Mutating a nanobody against an HNH domain-containing protein

The target was an HNH domain-containing protein from Bacteroidota.

Target sequence: MSISTEVKRKLWASSGGYCGKPDCHADLFPFFESGEITNIEELAHIIGQRENGPRGKNNLPISQRDEFENIILLCPTCHTTIDKNPQLFPNDTIKQWKKNHVESIKNLFHAPKFDSRKEAAKYLRLLFAENKAIFDKYGPYSENAKTKPMETEFMWEKLSIQKLLPNNRKIESTVEQNQELLRDNEFGLFIEFKLHRAGFEYNKISGDVNSTVPTFPIDFENIFQ

Starting nanobody, numbered sequentially: QVQLQESGGGLVQAGGSLRLSCAASGSSISRYYMDWDRQAPGKQRELVATITRLGWIYYADSVKGRFTISRDNAKNTVYLQMNSLKPEDTAVYYCNAGKRDDDGSIENYWGQGTQVTVSS

Predicted structure:
Amino acid sequence: MSISTEVKRKLWASSGGYCGKPDCHADLFPFFESGEITNIEELAHIIGQRENGPRGKNNLPISQRDEFENIILLCPTCHTTIDKNPQLFPNDTIKQWKKNHVESIKNLFHAPKFDSRKEAAKYLRLLFAENKAIFDKYGPYSENAKTKPMETEFMWEKLSIQKLLPNNRKIESTVEQNQELLRDNEFGLFIEFKLHRAGFEYNKISGDVNSTVPTFPIDFENIFQ
Amino acid sequence: QVQLQESGGGLVQAGGSLRLSCAASGSSISRYYMDWDRQAPGKQRELVATITRLGWIYYADSVKGRFTISRDNAKNTVYLQMNSLKPEDTAVYYCNAGKRDDDGSIENYWGQGTQVTVSS
Repeated sequence: MSISTEVKRKLWASSGGYCGKPDCHADLFPFFESGEITNIEELAHIIGQRENGPRGKNNLPISQRDEFENIILLCPTCHTTIDKNPQLFPNDTIKQWKKNHVESIKNLFHAPKFDSRKEAAKYLRLLFAENKAIFDKYGPYSENAKTKPMETEFMWEKLSIQKLLPNNRKIESTVEQNQELLRDNEFGLFIEFKLHRAGFEYNKISGDVNSTVPTFPIDFENIFQ
Repeated sequence: QVQLQESGGGLVQAGGSLRLSCAASGSSISRYYMDWDRQAPGKQRELVATITRLGWIYYADSVKGRFTISRDNAKNTVYLQMNSLKPEDTAVYYCNAGKRDDDGSIENYWGQGTQVTVSS
């Protein structure tokens, strides 16, 4: 048995691209000196995949151990640590780590309210910059997509789900929370962005290659500026 | 597992055109990146063109501007439109379906090939 594509995509979306161990939270896509991003995530079974493996003695049927609820995303160091020390890391502890991590990622969408357009723009700048860096390096029009399309598409899919989707949700909630700061010409841009965000998210979560994604609105990255 | 069957090869004069088809069965090609490779007598097999699951395309320098890869997921078929053919395009053309698993391993499935012969 193996972990299904649907379960993997759910795990990617819920992890936010970070290790689920509370004292770690390592970025699962670290940069190297070459400017390359590497995927180091590991899909760790909470109840061991086999009965003779770490934490494997449990009433959960083997056929259910590859389900979303029994898997946590970890960096290699943390995955090795829990599997080599199962008595120190019992099932219930790791399940609570996953619950807390998923809740923390959901809480990233609680957007601050700002008194000025300048403060709102400053807050959004890092989110837009990260999205642009990923898009430029790994997106469909990148130099990498032209020269090594299979490897680049693999990274684009993972980074889209684990970084772009949460960043876009945070951008949306921040503009929503600060709507009174929008100029008249910015309301249309924001509506277009919301359509883009929803369509892009559907495209990446469903895996439906035939779905269309509304175009990212030109100049939206300059909202509040 | 996916099974691939190439068709559309044949004899054509230099400057002419052919359209190769690769029909898949057993699984949807929507889950695979698809390649066309070719092998001329006495030469190593070479990558000609790639189209990924998302439609990202690569061409070898020797065929850029003359060949076009496309996919039709509804018909479970990949195409190679070959225009302005030259005698050096003479080869057996192979279709390949590839998939990268999450652990980084690669699965590949090959067709049996179709002969393209370009006469001067």

All structures and binding outcomes here were predicted by computation, and none was measured.

The first step was Leu54Ile in the binder's CDR2, and the predicted hold on the target loosened. Leu54 had lain against the target's helical Glu153 and Glu157, its backbone hydrogen-bonding to Glu153. The variant could not be placed reliably, perhaps because isoleucine branches next to that backbone.

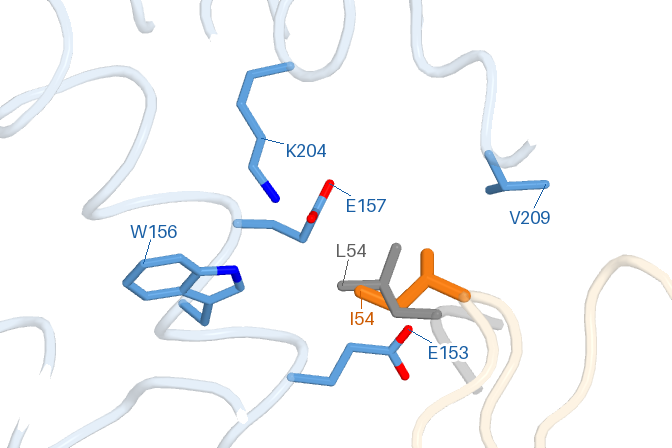
Leu54Ile near target Glu153 and Glu157, with the old side chain gray, the new one orange and target residues blue. Throughout, dashed lines are the polar contacts of just the one model drawn; the text counts only contacts that most of the models share.

The Arg53Lys variant, also in CDR2, brought no predicted gain or loss and was set aside. Arginine had formed a salt bridge to the target's Glu157 and reached its Gly207 and Val209, while sitting near the like-charged Arg9. Lysine kept only the salt bridge and contact with Glu153, suggesting that the longer reach was dispensable.

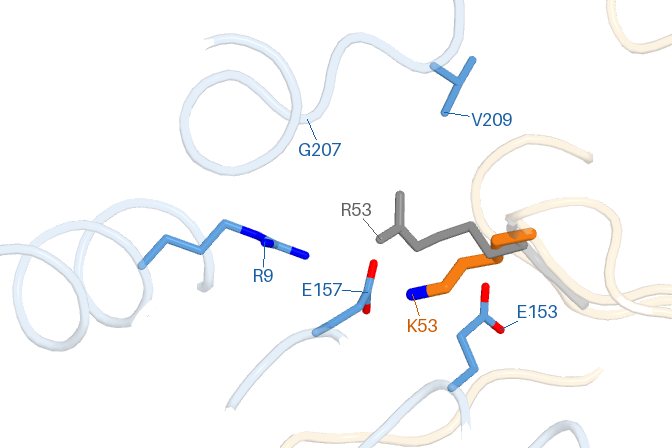
Arg53Lys with target Arg9, Glu153, Glu157, Gly207 and Val209.

For Tyr33His, Arg53Thr and Tyr58Gln together, the computed verdict was worse binding. The tyrosines, in CDR1 and CDR2, had rested on the target's Met150 and Pro149 respectively, and threonine could not replace arginine's charge. No dependable complex emerged, and the blame could not be assigned to one mutation.

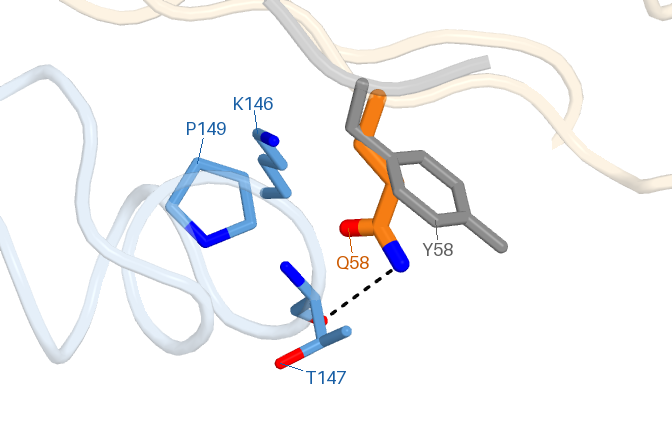
Tyr58Gln beside target Lys146, Thr147 and Pro149.

With Tyr58Phe, predicted affinity about matched that of the working design, which stayed as it was. Both rings lay against the target's Pro149, so the tyrosine hydroxyl apparently contributed little.

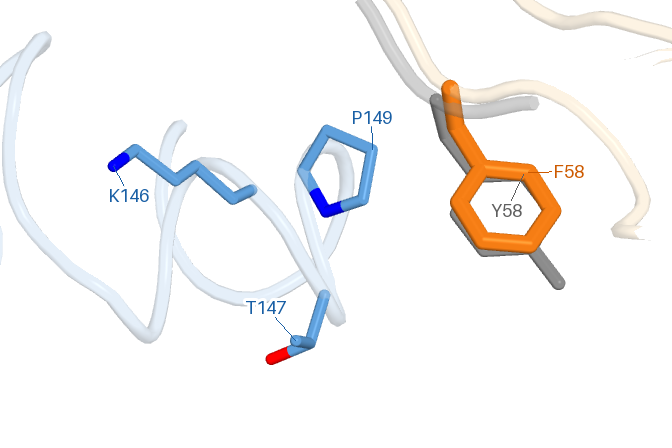
Tyr58Phe beside target Lys146, Thr147 and Pro149.

Modelling suggested that Trp56His, in CDR2, loosened binding. Tryptophan had spanned the target's loop residues Gly139 and Pro140 and its helical Ala145, Pro149, Thr152, Glu153 and Trp156. The variant's position was uncertain, plausibly because a smaller, more polar ring could not cover this broad patch.

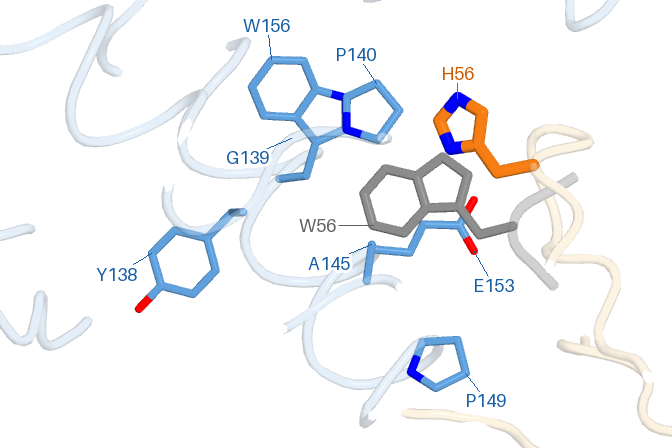
Trp56His among target Gly139, Pro140, Ala145, Pro149, Glu153 and Trp156.

Applied to the working design, Arg53His was predicted to disfavor binding. No convincing arrangement was found. Histidine is short and mostly uncharged, so it probably could not sustain the salt bridge to the target's Glu157 that both arginine and lysine had made.

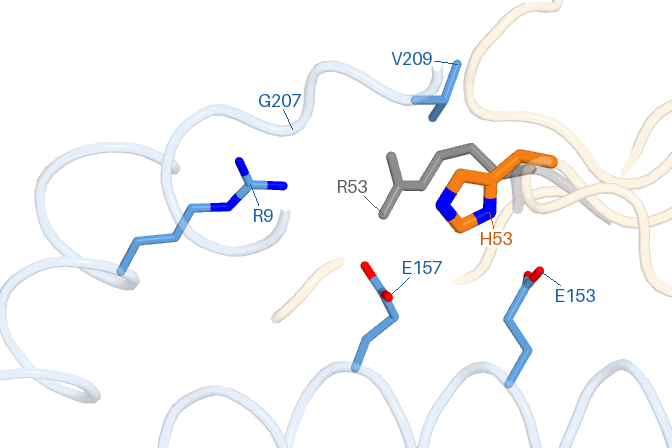
Arg53His with target Arg9, Glu153, Glu157, Gly207 and Val209.

With Tyr33Trp, Thr52Ile and Tyr58His combined, the binder's predicted grip weakened. The original residues had all bordered the target's Pro149 or Met150, and Thr52 in CDR2 had also hydrogen-bonded to its Glu153. The model gave no trustworthy replacement contacts, and this step could not separate the mutations' effects.

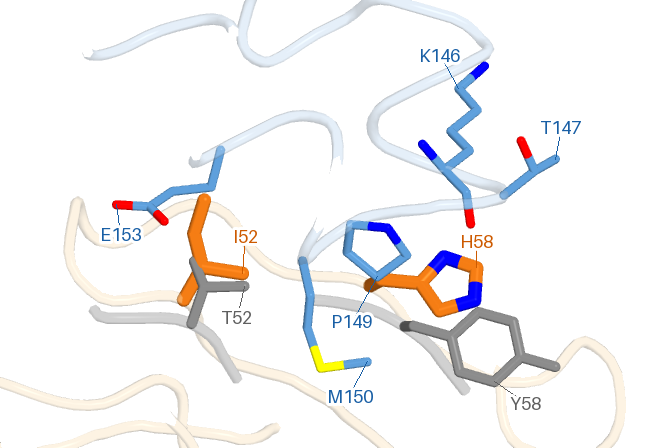
Tyr58His and Thr52Ile near target Thr147, Pro149, Met150 and Glu153.

The Thr52Ile variant on its own was predicted to bind worse and was dropped. Its placement was again unresolved, so this mutation could have sufficed for the preceding loss. Isoleucine is bulkier than threonine and lacks its hydroxyl, and it probably either crowded the target's Pro149 and Met150 or forfeited the hydrogen bond to Glu153.

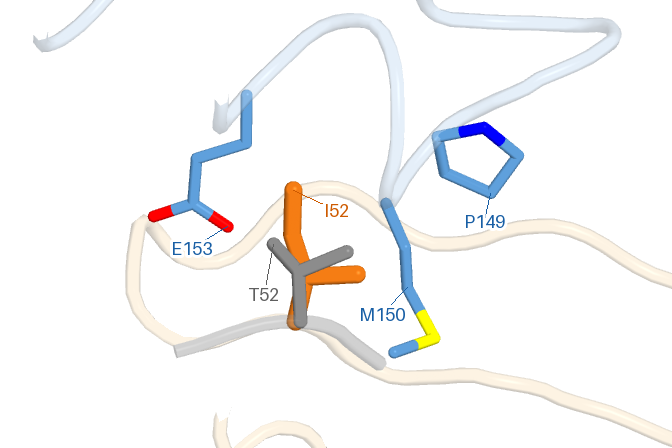
Thr52Ile with target Pro149, Met150 and Glu153.

For Thr50Ile in CDR2 with Arg100Tyr and Ser105Thr in CDR3, the computed verdict was improved binding, and all three entered the working design. Ile50 touched the target's Pro149 as well as Met150, which threonine had already reached. Arg100 had met only Phe154, whereas Tyr100 lay across Met150, Glu151 and Phe154. Position 105 made no lasting contact before or after. Better coverage of the helix's nonpolar surface was a likely cause, although no mutation could be credited alone.

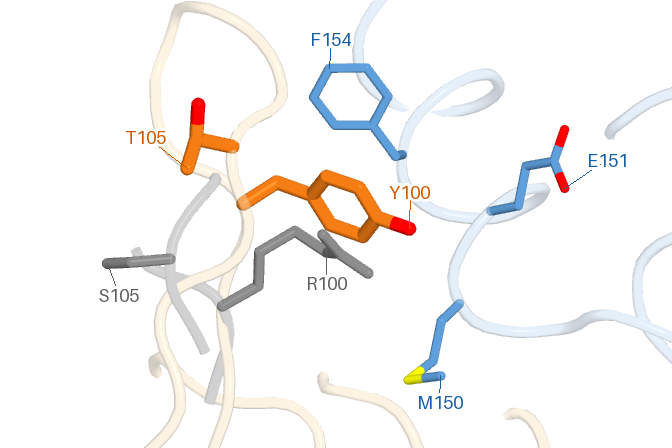
Arg100Tyr and Ser105Thr with target Met150, Glu151 and Phe154.

With Ser30Asp, Tyr100Arg and Asp101Thr, predicted affinity fell below that of the new working design. Ser30 in CDR1 and Asp101 in CDR3 had only grazed the target's Val209 and Phe154 respectively. Losing the ring at 100 may have hurt, but arginine there had allowed a well-defined complex at the start and this variant gave none, so the other mutations may also have mattered.

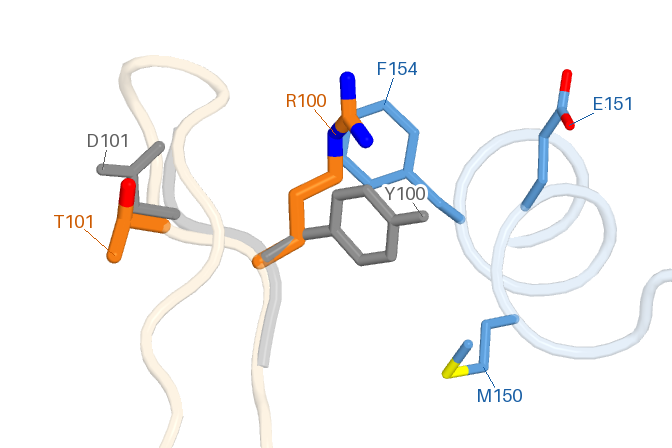
Tyr100Arg and Asp101Thr, with the designs superimposed, near target Met150, Glu151 and Phe154.

The model indicated that Trp56Phe loosened binding greatly. No credible binding geometry remained. Phenylalanine is aromatic and nonpolar, yet like histidine it was no substitute, which suggested that the patch between the target's Pro140 and Trp156 needed tryptophan's full double ring.

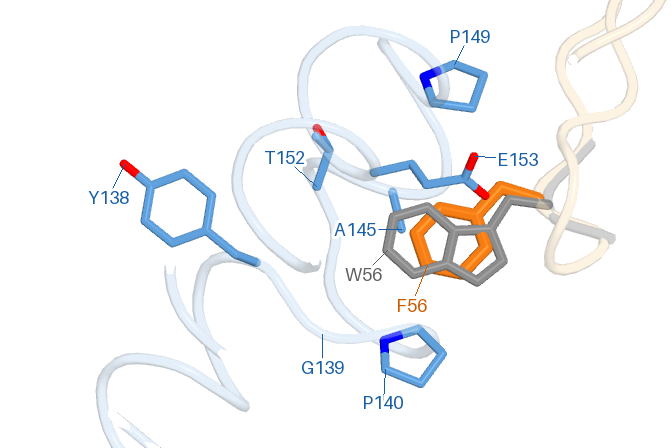
Trp56Phe, with the designs superimposed, among target Gly139, Pro140, Ala145, Pro149 and Glu153.

Applied to the working design, Arg31Tyr in CDR1 was roughly neutral for predicted binding and was not retained. Neither side chain engaged the target consistently, which probably explained why so large a chemical change mattered so little.

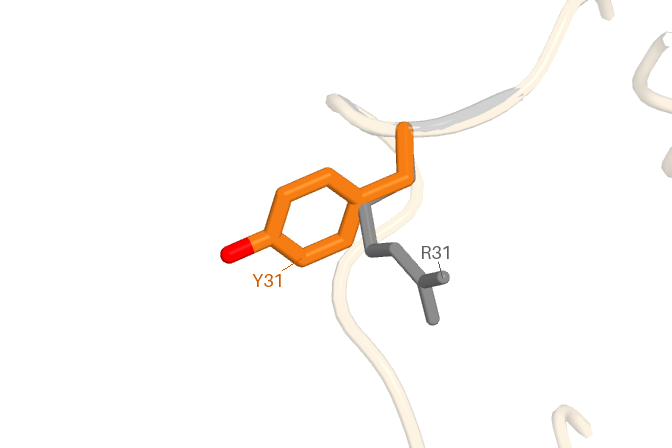
Arg31Tyr, with the designs superimposed and no target residue near enough to draw.

With Tyr58Lys, the predicted hold tightened, and the mutation joined the working design. Tyrosine had simply leaned on the target's Pro149. Lysine preserved that contact, and also touched Thr147 and hydrogen-bonded to its backbone. Its flexible carbon chain seemed to stand in for the ring while delivering an amino group to a backbone carbonyl.

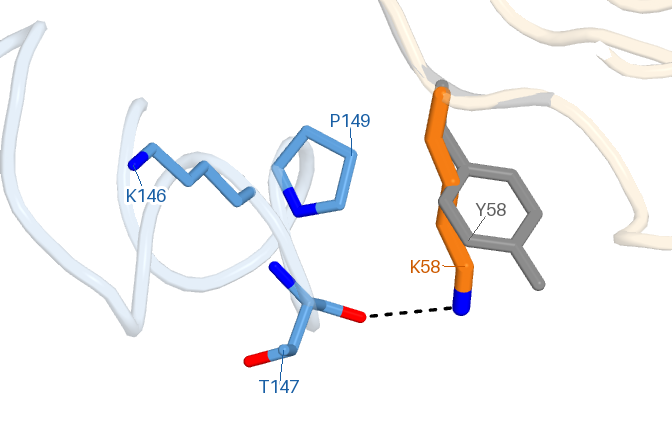
Tyr58Lys, with the designs superimposed, beside target Lys146, Thr147 and Pro149.

The Tyr33Gly variant was predicted to bind better and was kept. Tyrosine had pressed against the target's Met150, which glycine only brushed. Binder Thr52 regained contact with Met150, while binder Arg53 let go of the target's Gly207 and Val209. Removing the ring may have let the binder settle differently, but the contacts did not clearly explain the gain.

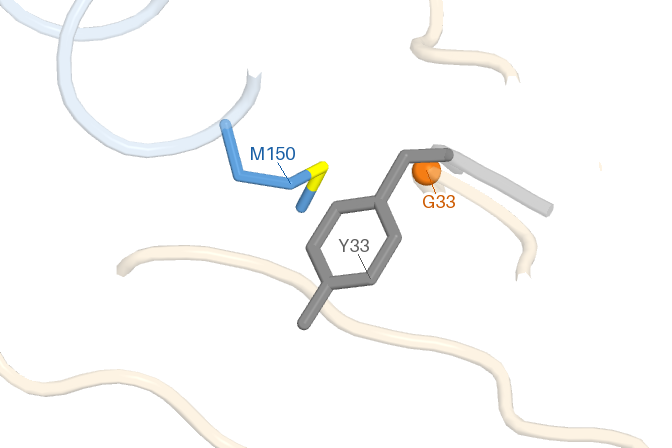
Tyr33Gly beside target Met150.

For Tyr100Gly, the computed verdict was weaker binding, and tyrosine stayed. Glycine gave up the contacts with the target's Met150, Glu151 and Phe154. Binder Arg53 recovered Gly207 and Val209 but lost its backbone hydrogen bond to Glu153. Unlike the ring at 33, this one appeared to supply useful packing.

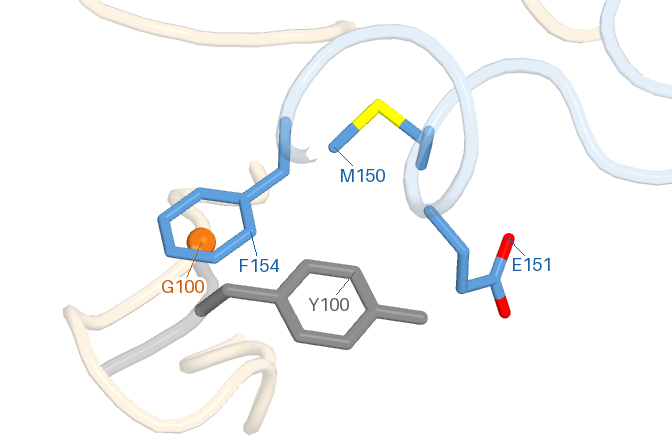
Tyr100Gly with target Met150, Glu151 and Phe154.

The best design carried Tyr33Gly, Thr50Ile, Tyr58Lys, Arg100Tyr and Ser105Thr. It was predicted to bind far better than the starting nanobody, with a confidently modelled interface.

Final sequence: QVQLQESGGGLVQAGGSLRLSCAASGSSISRYGMDWDRQAPGKQRELVAIITRLGWIKYADSVKGRFTISRDNAKNTVYLQMNSLKPEDTAVYYCNAGKYDDDGTIENYWGQGTQVTVSS

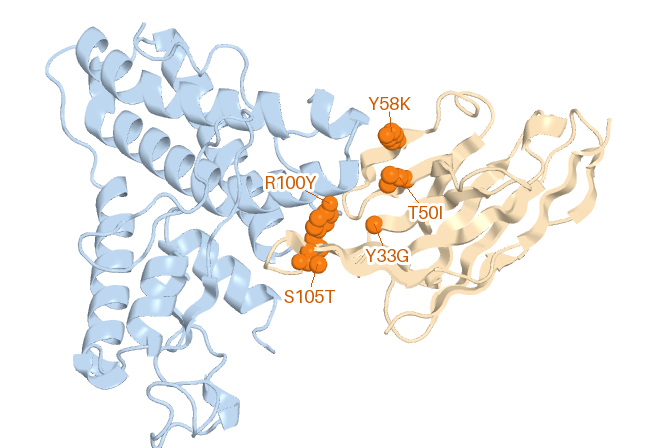
The whole final complex, with the target pale blue, the binder pale orange and side chains that differ from the start as orange spheres.

Against this target, the predictions favored a binder that gripped the helical stretch from Pro149 to Glu157, mainly through CDR2. They favored tryptophan at binder position 56 to cover the broad patch, threonine at 52 and leucine at 54 to maintain hydrogen bonds to the target's Glu153, and a long, positive side chain at 53 to pair with its Glu157. Lysine at 58 reached the target's Thr147 backbone, tyrosine at 100 covered its Met150 and Phe154, and glycine was preferred to tyrosine at 33. Binder Ile50 against target Pro149 and the salt bridge from binder Asp102 to target Lys8 completed the interface, although neither was tested alone. The changes to avoid, by these predictions, were smaller rings at 56, isoleucine at 52 or 54, histidine at 53 and removal of the side chain at 100.